Student: The binder covers a largely helical patch, with adjoining loops, on the bacterial phosphocarrier protein HPr.

The target sequence is: MVETTVVIKNKVGLHARPASMFVQTAARFQSQVQVLHGDKKANAKSIMGVLKLGAAPGDTLILRAEGEDAENAVNALAELIERKFDEEE

The starting minibinder is: SNEEEAEIGKMADKILLLASGEGLLDEVLKALKKGDKKKAKELLRKTVNDSDGEDKKAKEKYLKNIDKLADFGIKFFKELEEEEKAAQ

Predicted starting complex, target first:
């Protein structure tokens, strides 16, 4: 199991477009990825689950992955968050 | 029934993942958020028909339920928007 903590940096948070990019990225990997936001958790490959997390700018998420490519999955998702889902400022 | 709603919800989530793989997710989400049922059904049907990863039985189940899947998705985004306003 690989786990890391990330902070949401884009201006709109995990809204429809960023959530779409997050899910598409997670779906590239075979590992199971769980996203935790406070008391809520979601499958990173579930768009509806991710949207219901209610993650806003400045919020902390925990990414938790299991599988052969778990480290790669977590790193890809963390990088996506770090570059603000390629959003304009 | 609650069991039927849960099943439709699982199918809706999975068909959205298929839409992601086909490059259609943004368009599907936009149609659902607008409540554009005709467009949503069209895009969901295209998603199923274009998918290579699902067997014939799974595709038939999605196609049989396209109307319910569109309704479920539109309701989901309407409720999500209301939750976001209430949180402000």
């Amino acid at each position: 199991m690989v786990e890391t903590t990330v902070v949401i940096k884009n201006k709109v948070g995990l809204h429809a477009r960023p959530a779409s990019m997050f899910v598409q990225t997670a779906a590239r990997f075979q590992s199971q990825v769980q996203v935790l936001h406070g008391d809520k958790k979601a499958n990173a490959k579930s768009i509806m689950g991710v949207l219901k997390l209610g993650a806003a700018p400045g919020d902390t998420l925990i990414l938790r992955a299991e599988g052969e490519d778990a480290e790669n999955a977590v790193n890809a998702l963390a990088e996506l968050i770090e570059r603000k889902f390629d959003e304009e400022e | 029934s609650n069991e039927e709603e849960a099943e439709i919800g699982k199918m809706a989530d999975k068909i959205l993942l298929l839409a992601s793989g086909e490059g259609l997710l943004d368009e599907v989400l936009k149609a659902l958020k607008k409540g554009d049922k005709k467009k949503a059904k069209e895009l969901l049907r295209k998603t199923v028909n274009d998918s290579d990863g699902e067997d014939k039985k799974a595709k038939e189940k999605y196609l049989k339920n396209i109307d319910k899947l569109a309704d479920f998705g539109i309701k989901f985004f309407k409720e999500l928007e209301e939750e976001e306003k209430a949180a402000q």

Tutor: All structures and binding effects here are computed, not measured. The patch offers hydrophobic Ile47, Met48 and Leu51, bordered by Ser46 and Lys52. Binder helices 1, 2 and 4 face it, and every mutation is on the binder.

Student: In helix 4, Leu80 touches target Leu51, and Glu84 grazes target His15. Does Leu80 to Val with Glu84 to Arg retain, exceed or fall short of the starting binding?

Tutor: It exceeds it in the prediction, becoming the current lead. Val80 meets target Lys52, Arg84 has no steady partner, and binder Leu17 gains target Val23 and Ile47. Packing may improve, but neither mutation is isolated.

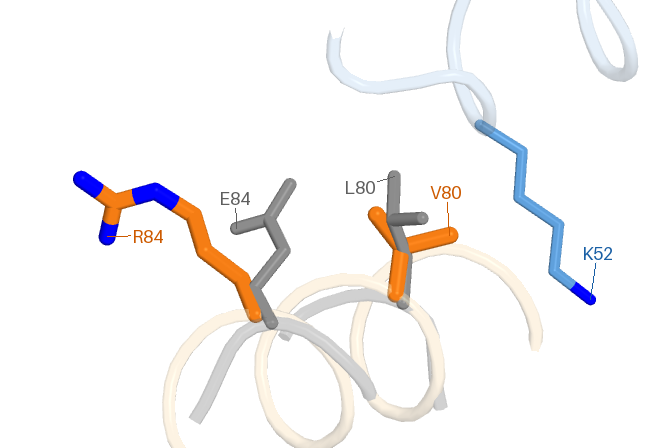
Leu80 to Val and Glu84 to Arg near target Lys52, with old side chains gray, new ones orange and target residues blue. Dashes in these pictures mark polar contacts in a single prediction; only those that persist from model to model count as bonds in the text.

Student: Leu25, in helix 2, touches target Ala16, and Val80 touches target Lys52. Which way does affinity move with Leu25 to Ile and Val80 to Glu?

Tutor: Downward, as modelled. Ile25 only brushes target Ala16 and Ile47, while Glu80 touches Lys52 without forming a salt bridge. Looser packing may be responsible.

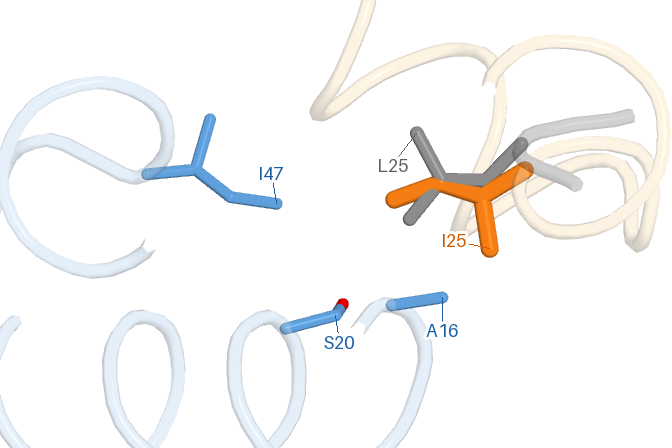
Leu25 to Ile beside target Ala16, Ser20 and Ile47.

Student: Leu16, Leu17 and Phe76 together cover target Val23, Ile47, Met48 and Lys52; binder Ser20 hydrogen-bonds to target Ser20. How does binding shift with Leu16 to Val, Leu17 to Tyr, Ser20 to His and Phe76 to Ile?

Tutor: Predicted binding shifts sharply downward. No reliable pose emerges, so disrupted hydrophobic packing is only a guess.

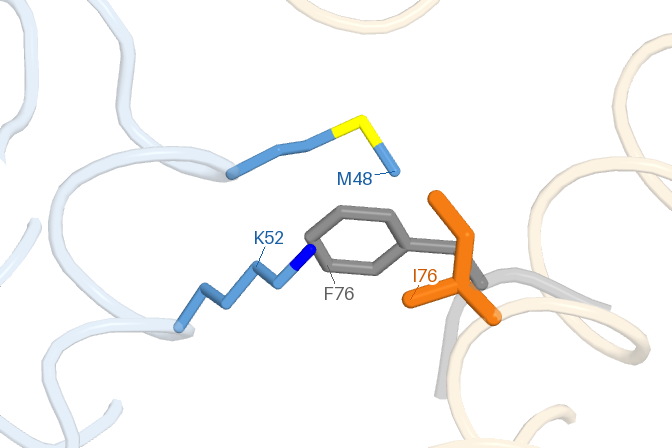
Phe76 to Ile, overlaid near target Met48 and Lys52.

Student: Leu16 and Phe72 both touch target Met48. Is Leu16 to Gly with Phe72 to Leu stronger, weaker or unchanged?

Tutor: Much weaker, computationally. Neither replacement holds a contact, the binder shifts, and its Asp13 loses hydrogen bonds to the target backbone. Glycine probably leaves a cavity and loosens helix 1.

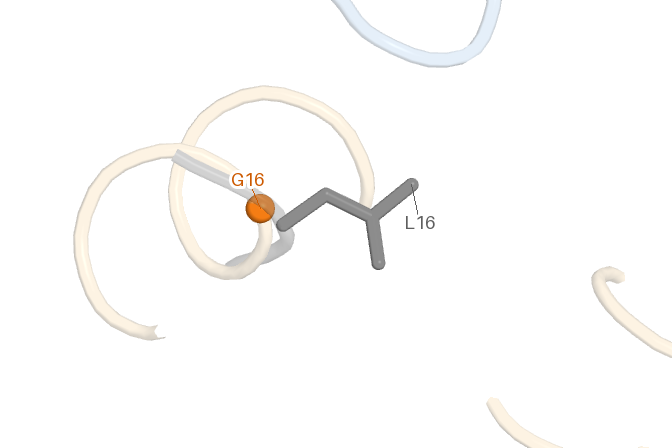
Leu16 to Gly, with the old binder overlaid on the new pose.

Student: Asp13 hydrogen-bonds to target Ser46 and the Ile47 and Met48 backbone. Ala12 touches target Met48, while Leu25 and, faintly, Asp26 meet target Ala16. Is combining Ala12 to Trp, Asp13 to Val, Leu25 to Met and Asp26 to Met harmful or helpful?

Tutor: Very harmful, the prediction suggests, with no dependable pose. Valine cannot replace aspartate's hydrogen bonds, which may contribute.

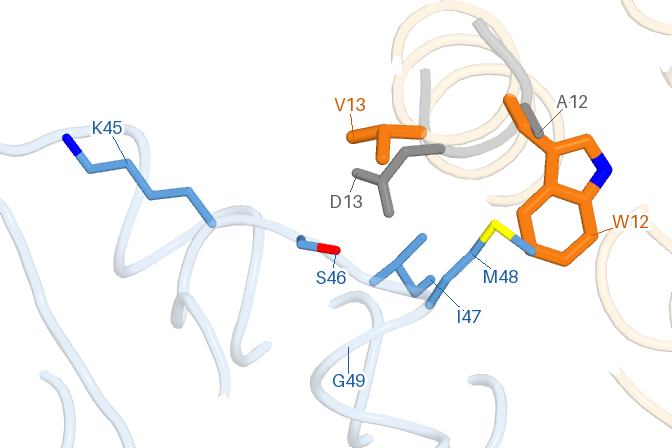
Asp13 to Val and Ala12 to Trp, overlaid near target Ser46, Ile47 and Met48.

Student: Leu16 and Leu17 share target Ile47, Leu29 touches target Ala16 and Leu51, and Glu83 pairs with target Lys52. Would Leu16 to Ala, Leu17 to Phe, Leu29 to Ile and Glu83 to Trp outcompete the current lead?

Tutor: No, this mutant is expected to lose badly. Trp83 moves to target Lys40, and Phe17 misses target Val23. Ala16 keeps its partners, but reduced bulk there and the lost salt bridge may matter.

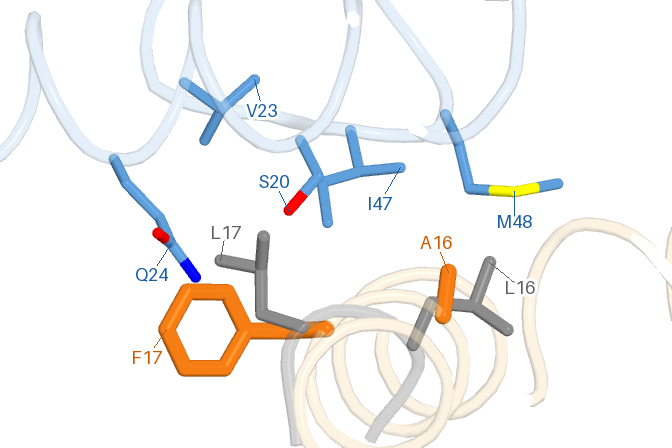
Leu17 to Phe and Leu16 to Ala near target Val23, Ile47 and Met48.

Student: Asp13 and Leu16 both engage target Ile47 and Met48. Does Asp13 to Ala with Leu16 to Lys retain, exceed or fall short of the current lead's binding?

Tutor: It falls far short in the prediction, without a trustworthy pose. Removing a hydrogen-bond acceptor while placing charge against hydrophobic residues is plausibly costly.

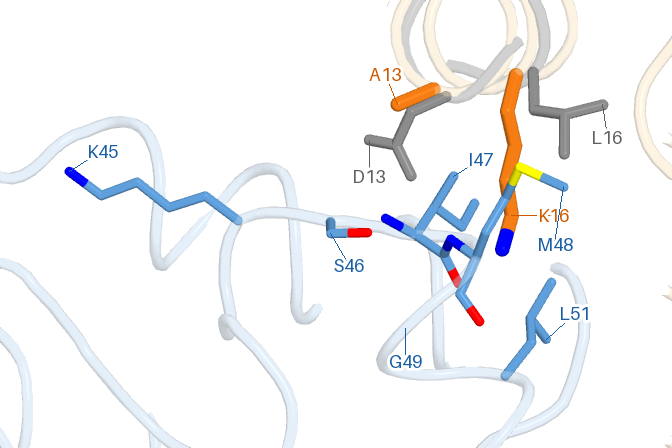
Asp13 to Ala and Leu16 to Lys, overlaid near target Ser46, Ile47 and Met48.

Student: Ala12, Asp13 and Phe76 meet target Met48; Lys33 has no steady partner. Where does affinity go with Ala12 to Tyr, Asp13 to Ser, Lys33 to Val and Phe76 to Met?

Tutor: Steeply downward, as computed, and placement is uncertain. Tyrosine might crowd the interface, and serine lacks aspartate's charge.

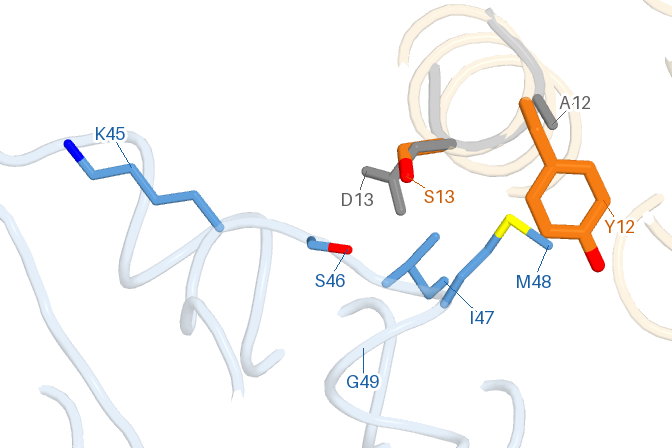
Asp13 to Ser and Ala12 to Tyr, overlaid near target Ser46 and Met48.

Student: Asp13 bonds to target Ser46, and binder Ser20 to target Ser20; Gly21 and Glu42 lack steady contacts. How does binding shift with Asp13 to Glu, Ser20 to Ala, Gly21 to Asp and Glu42 to Lys?

Tutor: Predicted binding shifts upward, making this the current lead. Glu13 keeps the hydrogen bonds and adds packing against target Met48, while Asp21 bonds to target Gln24. These gains may outweigh the bond lost at Ala20. Lys42, in helix 3, stays unengaged.

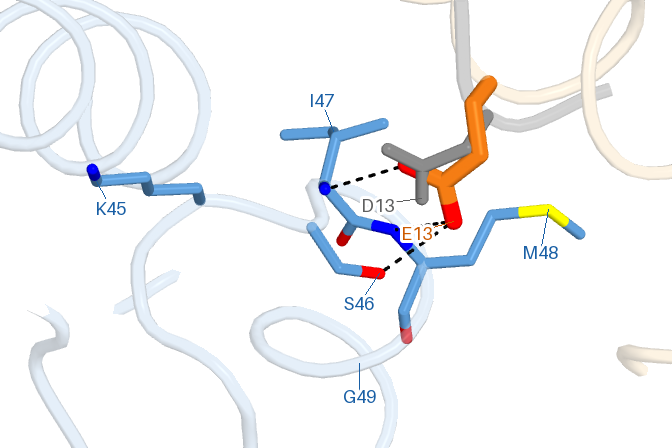
Asp13 to Glu beside target Ser46, Ile47 and Met48.

Student: Glu13 and Asp21 hold those bonds, Lys14 has no partner, and Phe76 covers target Met48 and Lys52. Is Glu13 to Asp, Lys14 to Arg, Asp21 to Gly and Phe76 to Tyr stronger, weaker or unchanged?

Tutor: About unchanged, as modelled, so the current lead stays. Asp13 preserves its network, the bond to target Gln24 disappears, and Tyr76 bonds to the target's Met48 backbone, perhaps compensating.

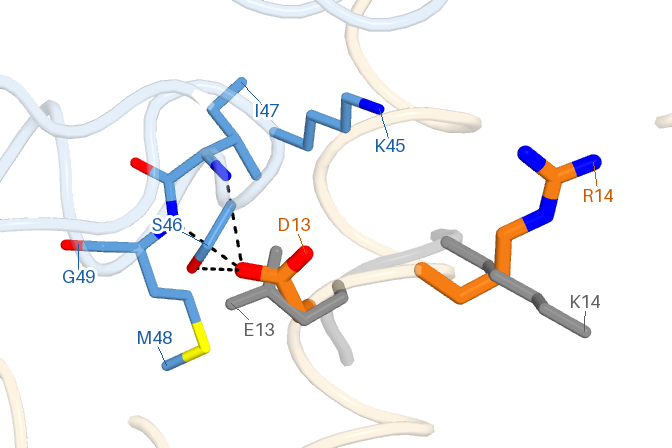
Glu13 to Asp and Lys14 to Arg near target Lys45, Ser46 and Met48.

Student: Neither Glu7 nor Gly9, in helix 1, steadily touches HPr. Is Glu7 to Ala with Gly9 to Glu harmful or helpful?

Tutor: Harmful, by prediction. Glu9 merely grazes target Met48, and the contacts don't explain the decline.

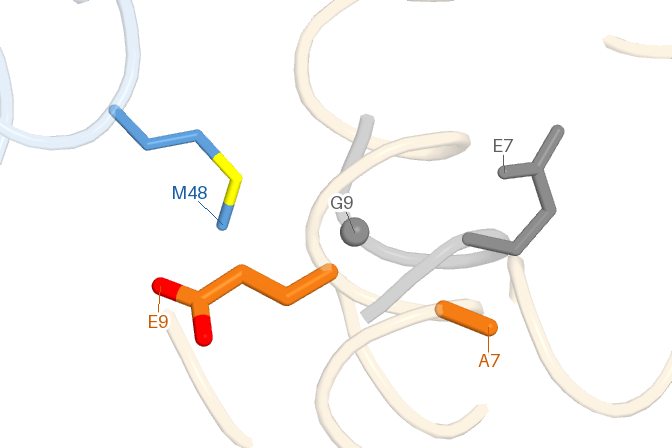
Gly9 to Glu and Glu7 to Ala with target Met48.

Student: Leu16, Phe72 and, marginally, Ala12 touch target Met48; Lys33 now bonds to target His15. Would Ala12 to Phe, Leu16 to Trp, Lys33 to Gln and Phe72 to Val outcompete the current lead?

Tutor: No, it is predicted to lose heavily. The pose shifts: Phe12 meets Met48, Trp16 loses it, Val72 scarcely reaches it, and the His15 bond goes. Redistributing bulk seems to spoil the fit.

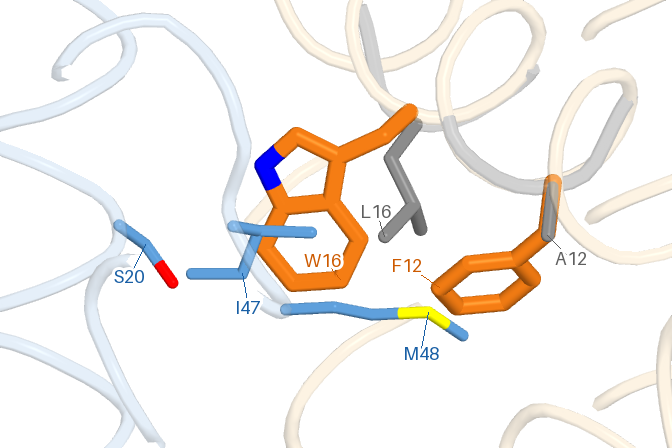
Leu16 to Trp and Ala12 to Phe, overlaid near target Ile47 and Met48.

Student: Leu17, Leu25, Phe72 and Phe77 touch target Ile47, Ala16, Met48 and Leu51, respectively. Does Leu17 to Val, Leu25 to Ile, Phe72 to Trp and Phe77 to Tyr retain, exceed or fall short of current binding?

Tutor: It falls far short computationally, with no credible pose. The replacements are chemically similar, suggesting shape matters.

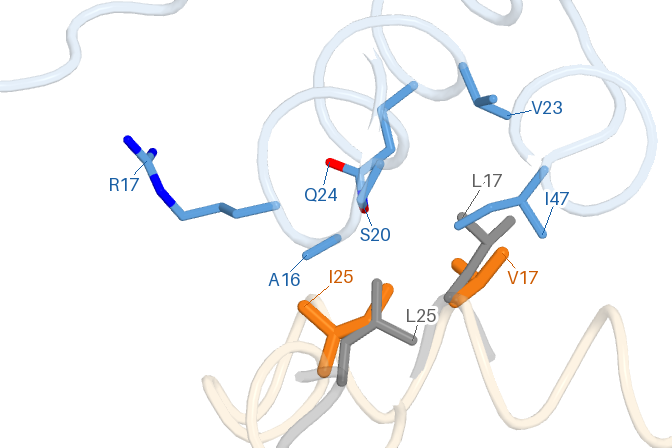
Leu25 to Ile and Leu17 to Val near target Ala16, Val23 and Ile47.

Student: Glu13, Leu16 and Phe76 surround target Met48, and Leu25 meets target Ala16. Which way does affinity move with Glu13 to Leu, Leu16 to Trp, Leu25 to Tyr and Phe76 to Val?

Tutor: Far downward, as predicted. Placement is unresolved, though losing the carboxylate and reshaping three packing residues could both contribute.

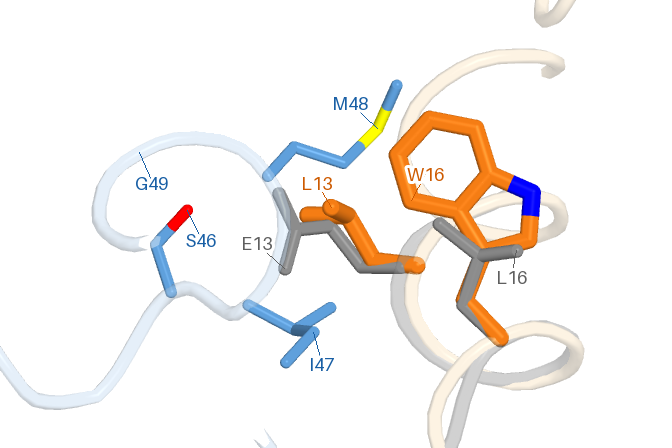
Glu13 to Leu and Leu16 to Trp, overlaid near target Ser46, Ile47 and Met48.

Student: Asp21 bonds to target Gln24 and Asp26 touches target Ala16; Ala40 and Arg84 lack partners. How does binding shift with Asp21 to Gly, Asp26 to Glu, Ala40 to Leu and Arg84 to Glu?

Tutor: Modelled binding drops sharply. No replacement makes steady contact, and binder Phe77 loses target Leu51. Gly21 also appears in the evenly matched mutant, so it may not explain this alone.

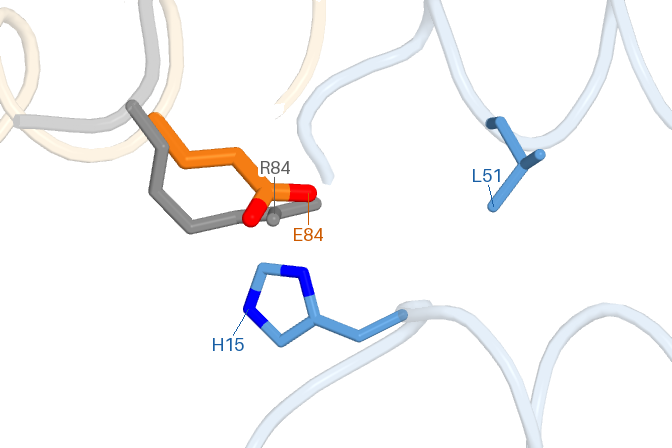
Arg84 to Glu, overlaid near target His15 and Leu51.

Student: Leu16 spans target Ile47 and Met48, Leu25 and Leu29 share target Ala16, and Glu83 pairs with target Lys52. Is Leu16 to Ile, Leu25 to Phe, Leu29 to Phe and Glu83 to Asp stronger, weaker or unchanged?

Tutor: Much weaker, by prediction. Phe25 and Asp83 keep their partners, but Ile16 loses Met48 and Phe29 disengages. Salt bridging apparently cannot rescue poor packing.

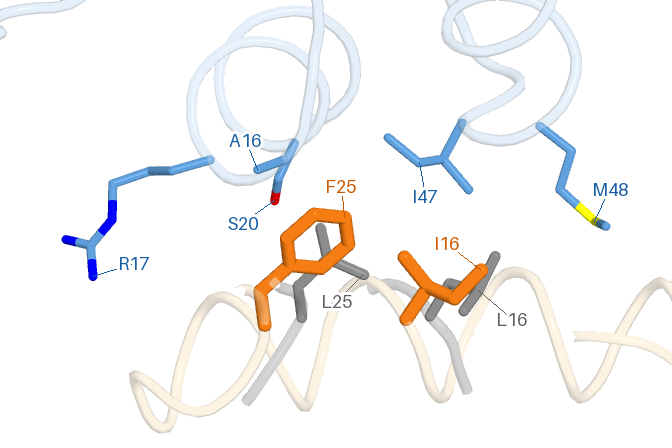
Leu25 to Phe and Leu16 to Ile near target Ala16, Ile47 and Met48.

Student: Leu17, Leu25, Leu29 and Phe76 reach target Ile47, Ala16, Leu51 and Met48, respectively. Is Leu17 to Ala, Leu25 to Lys, Leu29 to Val and Phe76 to Tyr harmful or helpful?

Tutor: Very harmful, as computed, leaving no convincing pose. Tyr76 is tolerated elsewhere, so suspicion falls on losing the leucines.

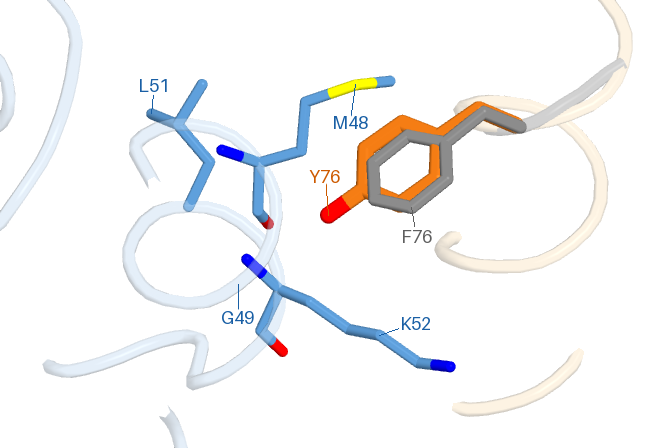
Phe76 to Tyr, overlaid near target Met48 and Lys52.

Student: Leu16 rests against target Ile47 and Met48, and Glu83 pairs with target Lys52. Would Leu16 to Tyr with Glu83 to Met outcompete the current lead?

Tutor: No, it is expected to lose by a wide margin. Both keep their neighbours, but methionine cannot form the salt bridge, and tyrosine may fit poorly.

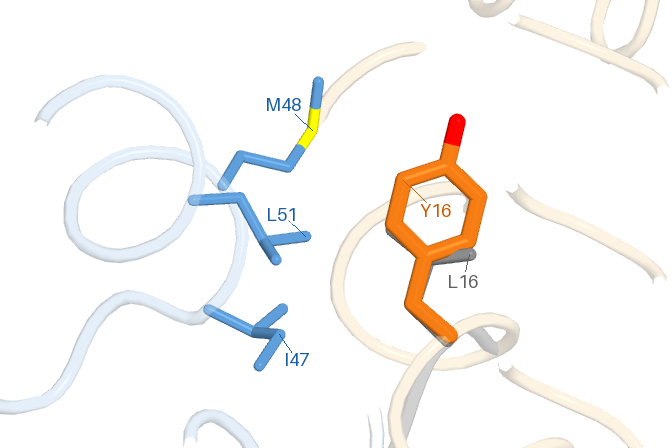
Leu16 to Tyr beside target Ile47, Met48 and Leu51.

Student: Which design is best overall?

Tutor: The one carrying Asp13 to Glu, Ser20 to Ala, Gly21 to Asp, Glu42 to Lys, Leu80 to Val and Glu84 to Arg. It is predicted to bind far better than the start, with a confidently modelled interface.

Its sequence is: SNEEEAEIGKMAEKILLLAADEGLLDEVLKALKKGDKKKAKKLLRKTVNDSDGEDKKAKEKYLKNIDKLADFGIKFFKEVEEERKAAQ

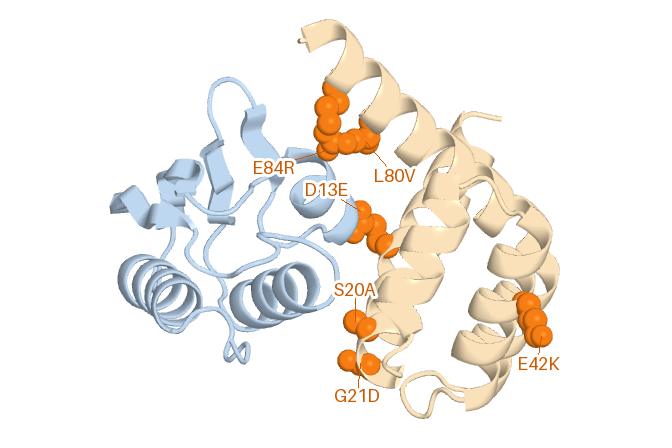
The final complex, with the target pale blue, the binder pale orange and mutated side chains as orange spheres.

Student: What does HPr want from a binder?

Tutor: The predictions favor Glu or Asp at binder position 13, accepting hydrogen bonds from target Ser46 and the Ile47 and Met48 backbone. Around it, they favor leucines at 16 and 17 over target Ile47, leucines at 25 and 29 against target Ala16, and aromatic rings at 72, 76 and 77 over target Met48 and Leu51. At the rim, Val80 and acidic Glu83 meet target Lys52, while Asp21 and Lys33 bond to target Gln24 and His15.

They disfavor removing the carboxylate at 13, or making those leucines smaller, branched differently, aromatic or charged. Because the mutations come in groups, each position's preference remains an inference.